Biochemist: How does a nanobody grip a stretch of protein that offers glycines, prolines and small hydrophobic side chains, but little charge? That is the problem at this site on hydroxymyristoyl-ACP dehydratase from Thiodictyon.

The target is: MSGAGGFVIPGRHPALAGHFPNLPVVPGSLILEQVLAAWDGPFYALAFAKFHAPLSPNEPVQVRFEPPAGGAARADGLVAFRCLRANELICSGLIRVAPAQ

The starting nanobody is: QVQLQESGGGLVQPGGSLRLSCAASGSVSSIFAMGWYRQAPGKQREQVATITVSGSTNYADSVKGRFTISRDNAKNTVYLQMNSLKPEDTAVYYCNAYLLSGNVYRSGSWGQGTQVTVSS

A model of the two together, with the target as the first chain:
């Protein structure tokens, strides 16, 4: 199955060391790494990202794409993504998956 | 490496019940969470329910109050009790596990699934 993604950042993840020893919040850059890892296709750019709520370690996250990988592409080459924790939107944005003109 | 085996699907009338099972074997210590996903024809696979090793659960809004996920730690098995089934629940149901991959747990390999058909 391609295009479906999910991730959990463990509390011991190296990117968390030294940044948040007593306030374990997952950095937005690490969340975006997981979004890009879940996208099973070409990638050219992050158009934008919006962070709606903090993510703690050990919380499962679902990543959804619109349109899904392998589906009908938008004419502008953009794909929307959404990250959900316990049905709450924590992150959303657009990635460019085809060359900009 | 973890193997997942789904079972318990079938044909049932609206309002009926089914219980799905997903048995995990292999390197089960690498599992952080397990869950059920479903895919209807022509639709994107969607998360139905998850349960973590600590017992925390999460459900899709469309199944809350009707479906219950549970875990038998001794058997490394998760169950999905599906009550008050509707035709909209018709789909192939897949079990998945969040497995350690490098420094992150990721949705792992998918089994072949078990068909659930709700029809009069």
């Amino acid at each position: 199955m391609s295009g479906a993604g999910g991730f959990v950042i463990p509390g011991r993840h190296p990117a968390l060391a030294g940044h948040f020893p007593n306030l374990p919040v997952v950095p937005g850059s690490l969340i975006l790494e997981q979004v890009l890892a879940a996208w099973d296709g070409p990638f050219y750019a992050l158009a934008f990202a919006k962070f709606h709520a903090p993510l703690s370690p050990n919380e499962p996250v679902q990543v959804r794409f619109e349109p899904p990988a392998g589906g009908a592409a938008r004419a502008d080459g953009l794909v929307a993504f959404r990250c959900l924790r316990a049905n709450e939107l924590i992150c959303s944005g657009l990635i460019r998956v085809a060359p900009a003109q | 490496q973890v193997q997942l085996q789904e079972s318990g699907g079938g044909l049932v009338q609206p309002g009926g019940s089914l219980r799905l099972s997903c048995a995990a074997s292999g390197s089960v210590s690498s599992i952080f969470a397990m869950g059920w996903y479903r895919q209807a024809p022509g639709k994107q696979r969607e998360q139905v329910a998850t349960i973590t090793v600590s017992g925390s659960t999460n459900y899709a809004d469309s199944v809350k109050g009707r479906f219950t996920i549970s875990r038998d730690n001794a058997k490394n098995t998760v169950y999905l009790q599906m009550n008050s089934l509707k035709p909209e629940d018709t789909a192939v149901y897949y079990c998945n596990a969040y497995l350690l991959s490098g420094n992150v747990y990721r949705s792992g390999s998918w089994g072949q699934g078990t068909q659930v058909t709700v029809s009069s």

Structural biologist: Every structure and effect on binding here is computed, not measured. Numbering is sequential along each chain, with no antibody scheme. The binder's CDR3 lies along a target strand, pairing backbones with Gly6 and Val8, while CDR1, CDR2 and the framework make contacts around it.

Biochemist: With that design as the incumbent, what does Leu100→Val in the binder's CDR3 do?

Structural biologist: It is predicted to impair binding severely. Leu100 has no steady target contact, yet with valine no reliable pose emerges. Contacts don't explain this; perhaps branching at the β-carbon disturbs the loop's shape.

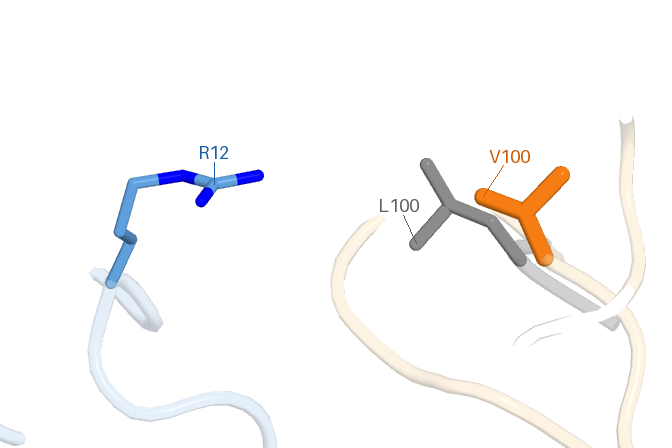
Leu100→Val near target Arg12, with the old side chain gray, the new one orange and target residues blue. Dashes in these pictures mark polar contacts in a single prediction; some don't hold up in repeat predictions, and the text doesn't count them.

Biochemist: And Asn103→Thr with Tyr105→Phe, both in CDR3?

Structural biologist: That mutant ranks worse, and the pose shifts. Asn103 lies against target His13 and Pro14, whereas threonine pairs with the Val8 backbone, touches Ile9 and hydrogen-bonds to Gln34. Tyr105 pairs with target Val8 and touches Pro10; phenylalanine pairs with Gly6 instead and reaches Val61 and Gln62. The loop seems to slip along the strand, though neither substitution can be singled out.

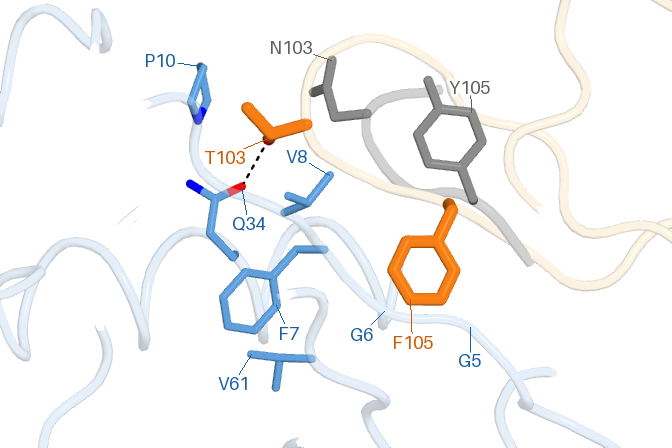
Asn103→Thr and Tyr105→Phe, the old binder laid onto the new pose, with target Gly6, Val8, Pro10 and Gln34.

Biochemist: What about Asn58→Met in the binder's CDR2, with Val104→Leu?

Structural biologist: The predicted effect is strongly negative. In the incumbent, binder Asn58 touches target Ala86, and Val104 nestles against Ile9 and Gln34. The mutant has no dependable placement. Leucine may overfill valine's space, but methionine could equally be responsible.

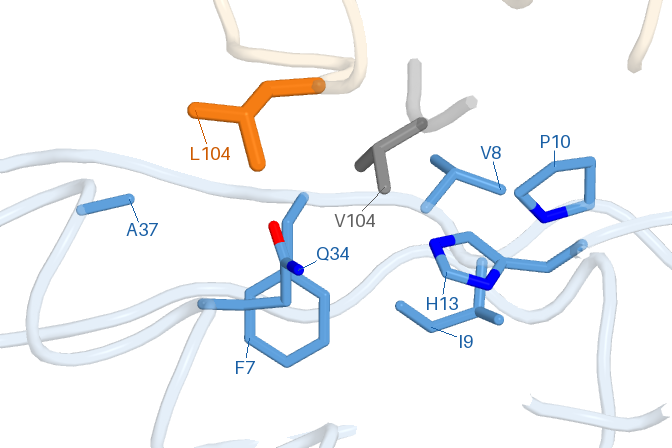
Val104→Leu, with target Ile9, Gln34 and their neighbours.

Biochemist: How does Leu100→Ile with Asn103→Thr fare?

Structural biologist: It ranks far worse. No convincing pose remains, so Asn103's contact with target His13 and Pro14 has no clear replacement. Isoleucine is β-branched like valine, which fits the loop-shape idea, but the threonine confounds the comparison.

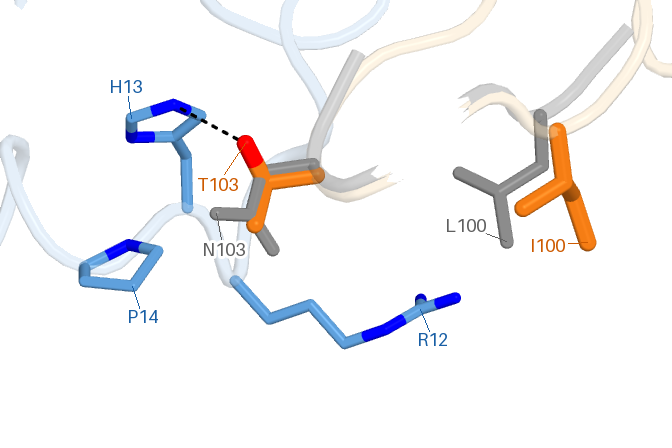
Leu100→Ile and Asn103→Thr, with target Arg12, His13 and Pro14.

Biochemist: What happens with Phe32→Gln in CDR1?

Structural biologist: It is predicted to improve binding, and becomes the incumbent. Phenylalanine rests on the target's Val8 and Asn58, while glutamine makes no steady contact. Elsewhere, binder Tyr37 meets target Gln62, and binder Gln44 and the Arg45 backbone hydrogen-bond to target Arg64. Earlier contacts with target Pro68 and Ala86 drop away, as does binder Gln47's backbone bond to Gln62. Removing the ring may let the nanobody settle more favorably.

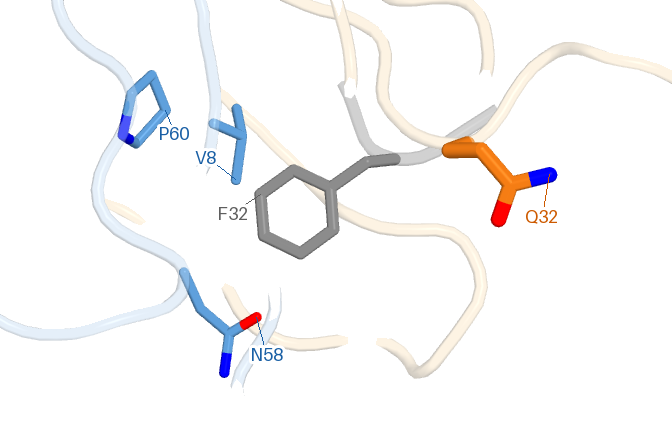
Phe32→Gln, with target Val8, Asn58 and Pro60.

Biochemist: What of Leu100→Pro with Ser101→Arg in CDR3?

Structural biologist: This mutant is predicted to bind worse. Neither position touches the target steadily, before or after, but the framework loses Tyr37's contact with target Gln62 and its bonds to Arg64. The effect looks indirect, possibly from proline constraining the loop.

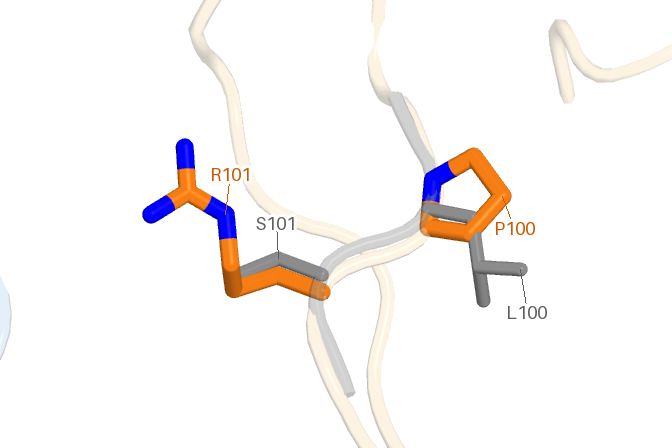
Leu100→Pro and Ser101→Arg, with no target residue near enough to draw.

Biochemist: And Tyr98→Phe with Gly108→Asp, toward opposite ends of CDR3?

Structural biologist: Together they are predicted to impair binding greatly, leaving no trustworthy pose. Tyr98 covers target Gly6, Phe7 and Val8 and hydrogen-bonds to Gln62; phenylalanine lacks the hydroxyl for that bond. Gly108 has no steady contact, but aspartate adds charge and restricts the backbone. Either could be the cause.

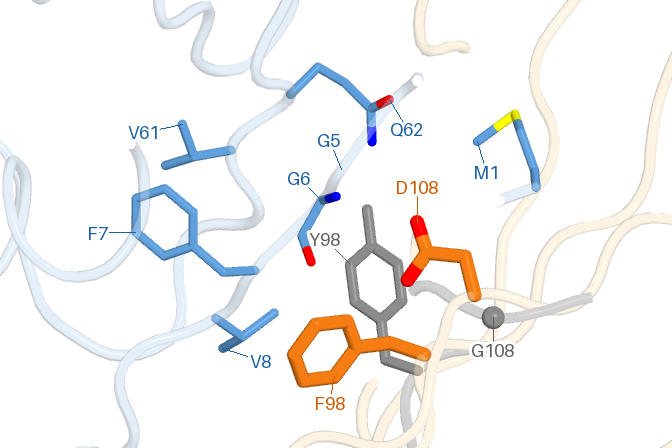
Tyr98→Phe and Gly108→Asp laid onto the earlier pose, with target Gly6, Phe7, Val8 and Gln62.

Biochemist: Suppose the binder has Tyr98→Gly and Ser107→Thr.

Structural biologist: It ranks much worse, and its position is uncertain. Glycine removes the whole ring from the target strand. Ser107 pairs backbones with target Gly6 and adds a side-chain hydrogen bond there, which threonine could in principle keep. I suspect the missing ring, but this pair cannot establish that.

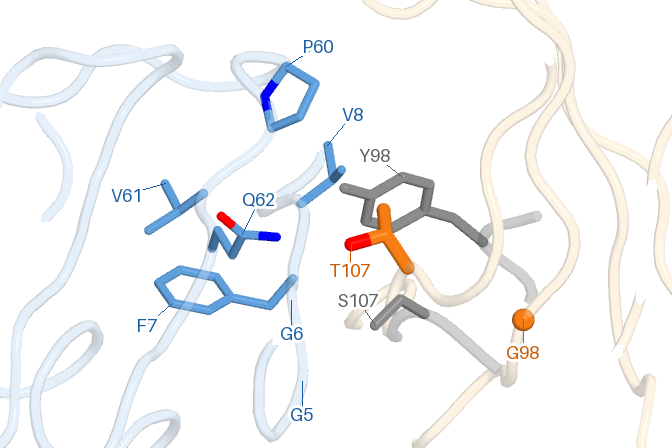
Tyr98→Gly and Ser107→Thr, with target Gly5 through Val8 and Gln62.

Biochemist: What about Tyr98→Asn with Asn103→Asp?

Structural biologist: The predicted effect is sharply negative, with no settled pose. Asparagine can hydrogen-bond but is probably too small to cover target Gly6 through Val8. Aspartate also introduces a charge beside target His13 and Pro14, so the cause is unresolved.

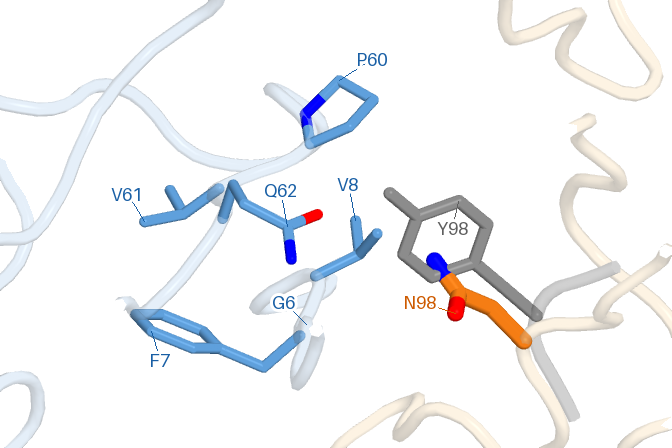
Tyr98→Asn, with target Gly6, Phe7, Val8 and Gln62.

Biochemist: And Asn103→Leu alone?

Structural biologist: It ranks about level, so the incumbent stays. Leucine lies against target His13 and Pro14 just as asparagine does, and binder Arg45 picks up target Met1. This contact apparently needs no amide.

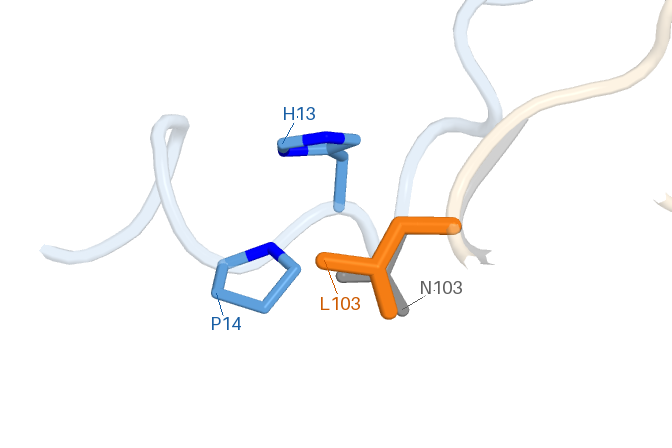
Asn103→Leu, with target His13 and Pro14.

Biochemist: How about Ser54→Gly in CDR2 with Ser107→Ala?

Structural biologist: The predicted effect is essentially neutral, and the incumbent stands. Binder position 54 has no steady contact either way, and Arg45 again reaches target Met1. Alanine loses serine's side-chain bond to target Gly6 but keeps the packing and backbone pairing, suggesting that the hydroxyl is dispensable.

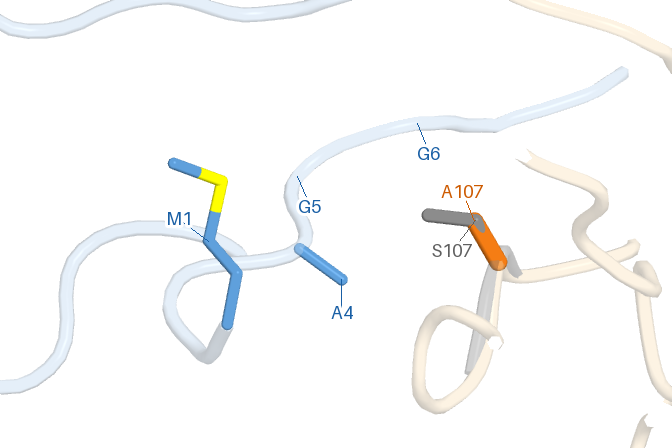
Ser107→Ala, with target Met1, Ala4, Gly5 and Gly6.

Biochemist: What does Ser107→Gly with Gly108→Asp do?

Structural biologist: The mutant is predicted to bind far worse, with no credible placement. Glycine removes the side chain next to target Gly6 and may loosen the paired backbone. Asp108 also appears in an earlier mutant that loses its pose, which makes it suspect without isolating it.

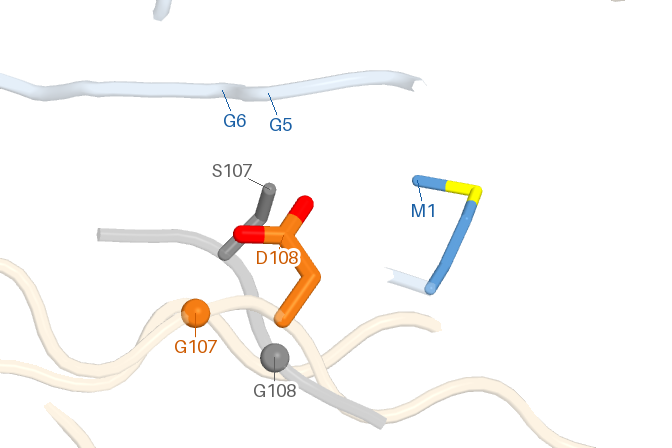
Ser107→Gly and Gly108→Asp laid onto the earlier pose, with target Met1, Gly5 and Gly6.

Biochemist: And Thr50→Ser in CDR2 with Ser107→Arg?

Structural biologist: That ranks far worse, and the pose becomes unreliable. Thr50 touches target Pro60, and serine lacks its methyl group. Arginine brings a long, charged chain to target Gly6, which offers no countercharge. Either might contribute.

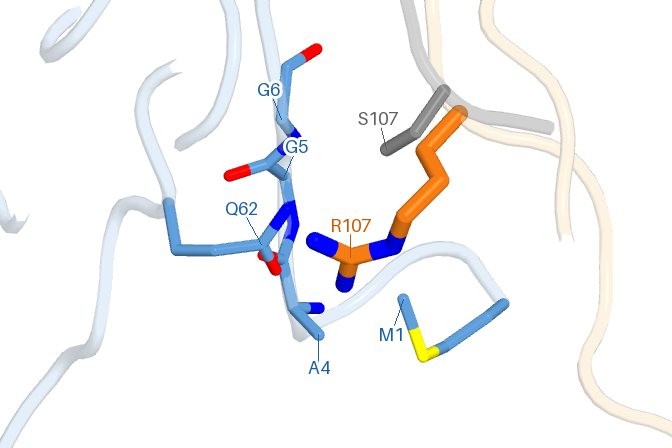
Ser107→Arg laid onto the earlier pose, with target Met1, Gly5, Gly6 and Gln62.

Biochemist: What about Val53→Ser in CDR2 with Ser107→Leu?

Structural biologist: This mutant is predicted to bind better and takes over as the incumbent. Binder position 53 makes no steady contact before or after. Leucine gives up serine's side-chain bond, keeps the backbone pairing with target Gly6 and extends the packing to Gly5. Glycines leave their backbone exposed, plausibly suiting a nonpolar cover, though Ser53 may share the credit. Binder Gln44 now bonds to target Glu66, Gln47 touches Gln62 and Thr52 touches Pro60, while Tyr37's contact and the bonds to target Arg64 disappear.

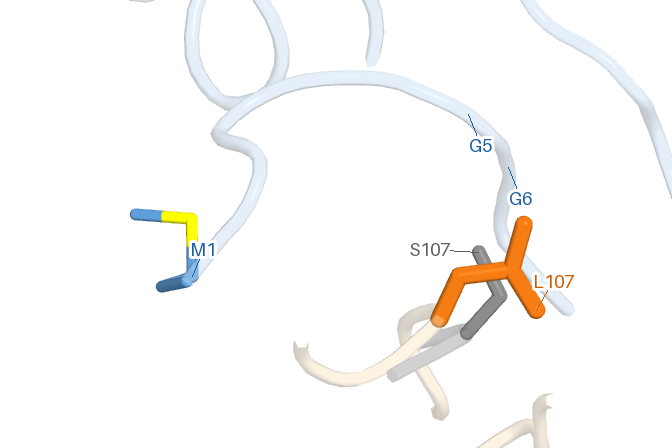
Ser107→Leu, with target Met1, Gly5 and Gly6.

Biochemist: And Ser54→Gly by itself on this incumbent?

Structural biologist: Predicted binding is about unchanged, so it is not carried forward. Neither residue contacts the target steadily, although binder Gln32 now touches target Val8.

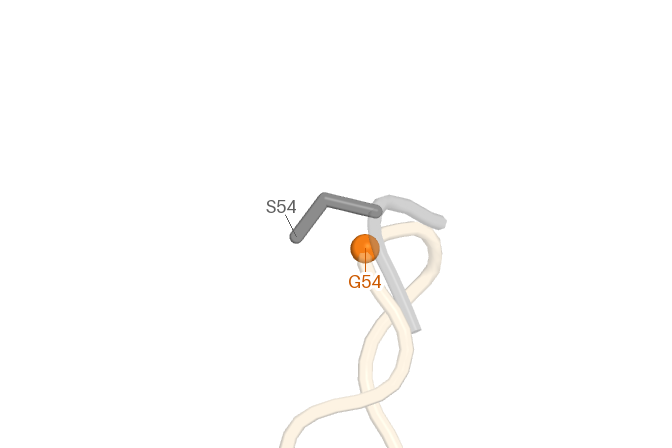
Ser54→Gly, with no target residue close enough to show.

Biochemist: What does Tyr98→Val do?

Structural biologist: It is predicted to impair binding severely, leaving no dependable pose. Here Tyr98 spans target Gly6, Phe7, Val8 and Pro60 and hydrogen-bonds to the Val61 backbone. Valine is hydrophobic but has neither the reach nor the hydroxyl. As a lone substitution, it ties the loss to this position.

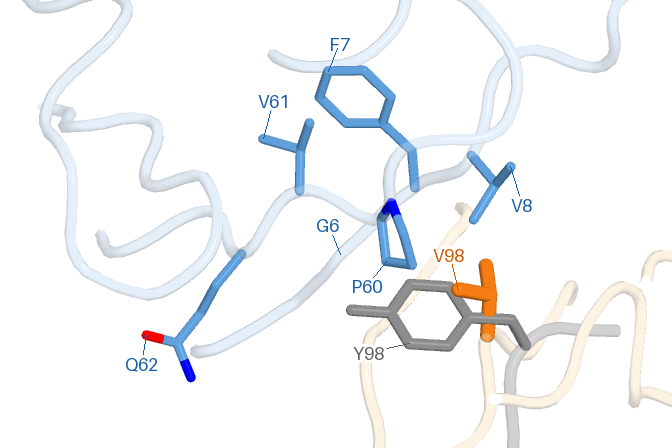
Tyr98→Val, with target Gly6 through Val8, Pro60 and Val61.

Biochemist: Which design is best overall?

Structural biologist: The one carrying Phe32→Gln, Val53→Ser and Ser107→Leu. It ranks far better than the start, and its modelled interface is confident.

Its sequence is: QVQLQESGGGLVQPGGSLRLSCAASGSVSSIQAMGWYRQAPGKQREQVATITSSGSTNYADSVKGRFTISRDNAKNTVYLQMNSLKPEDTAVYYCNAYLLSGNVYRLGSWGQGTQVTVSS

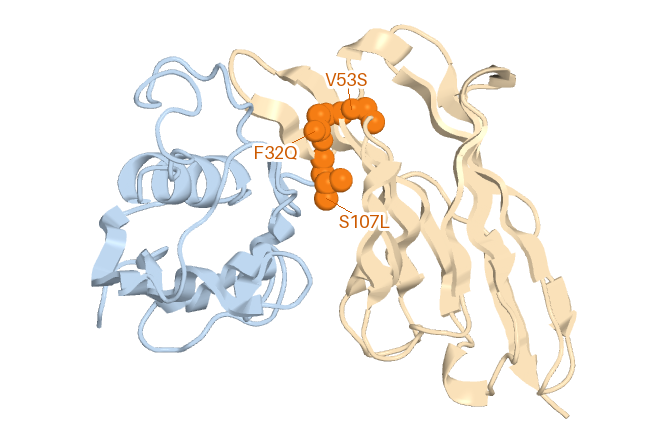
The final complex, with the target pale blue, the binder pale orange and side chains that differ from the start as orange spheres.

Biochemist: So what does this target want from a binder?

Structural biologist: The predictions favor a CDR3 aligned with the target strand, binder Tyr105 pairing with Val8 and Leu107 with Gly6. They favor tyrosine at binder position 98, for its broad ring and perhaps its hydroxyl. Position 107 accepts serine or alanine, and the best design has leucine. Position 103 takes asparagine or leucine against target His13 and Pro14, while binder Val104 and Arg106 meet target Gln34. Around this core, CDR2 and the framework supply packing and polar contacts, and glutamine is preferred to phenylalanine at binder position 32.

The predictions most clearly disfavor valine in place of binder Tyr98 or Leu100, even though Leu100 makes no steady contact. Thr103, Asp108 and Arg107 also merit caution, although each is seen only alongside another substitution.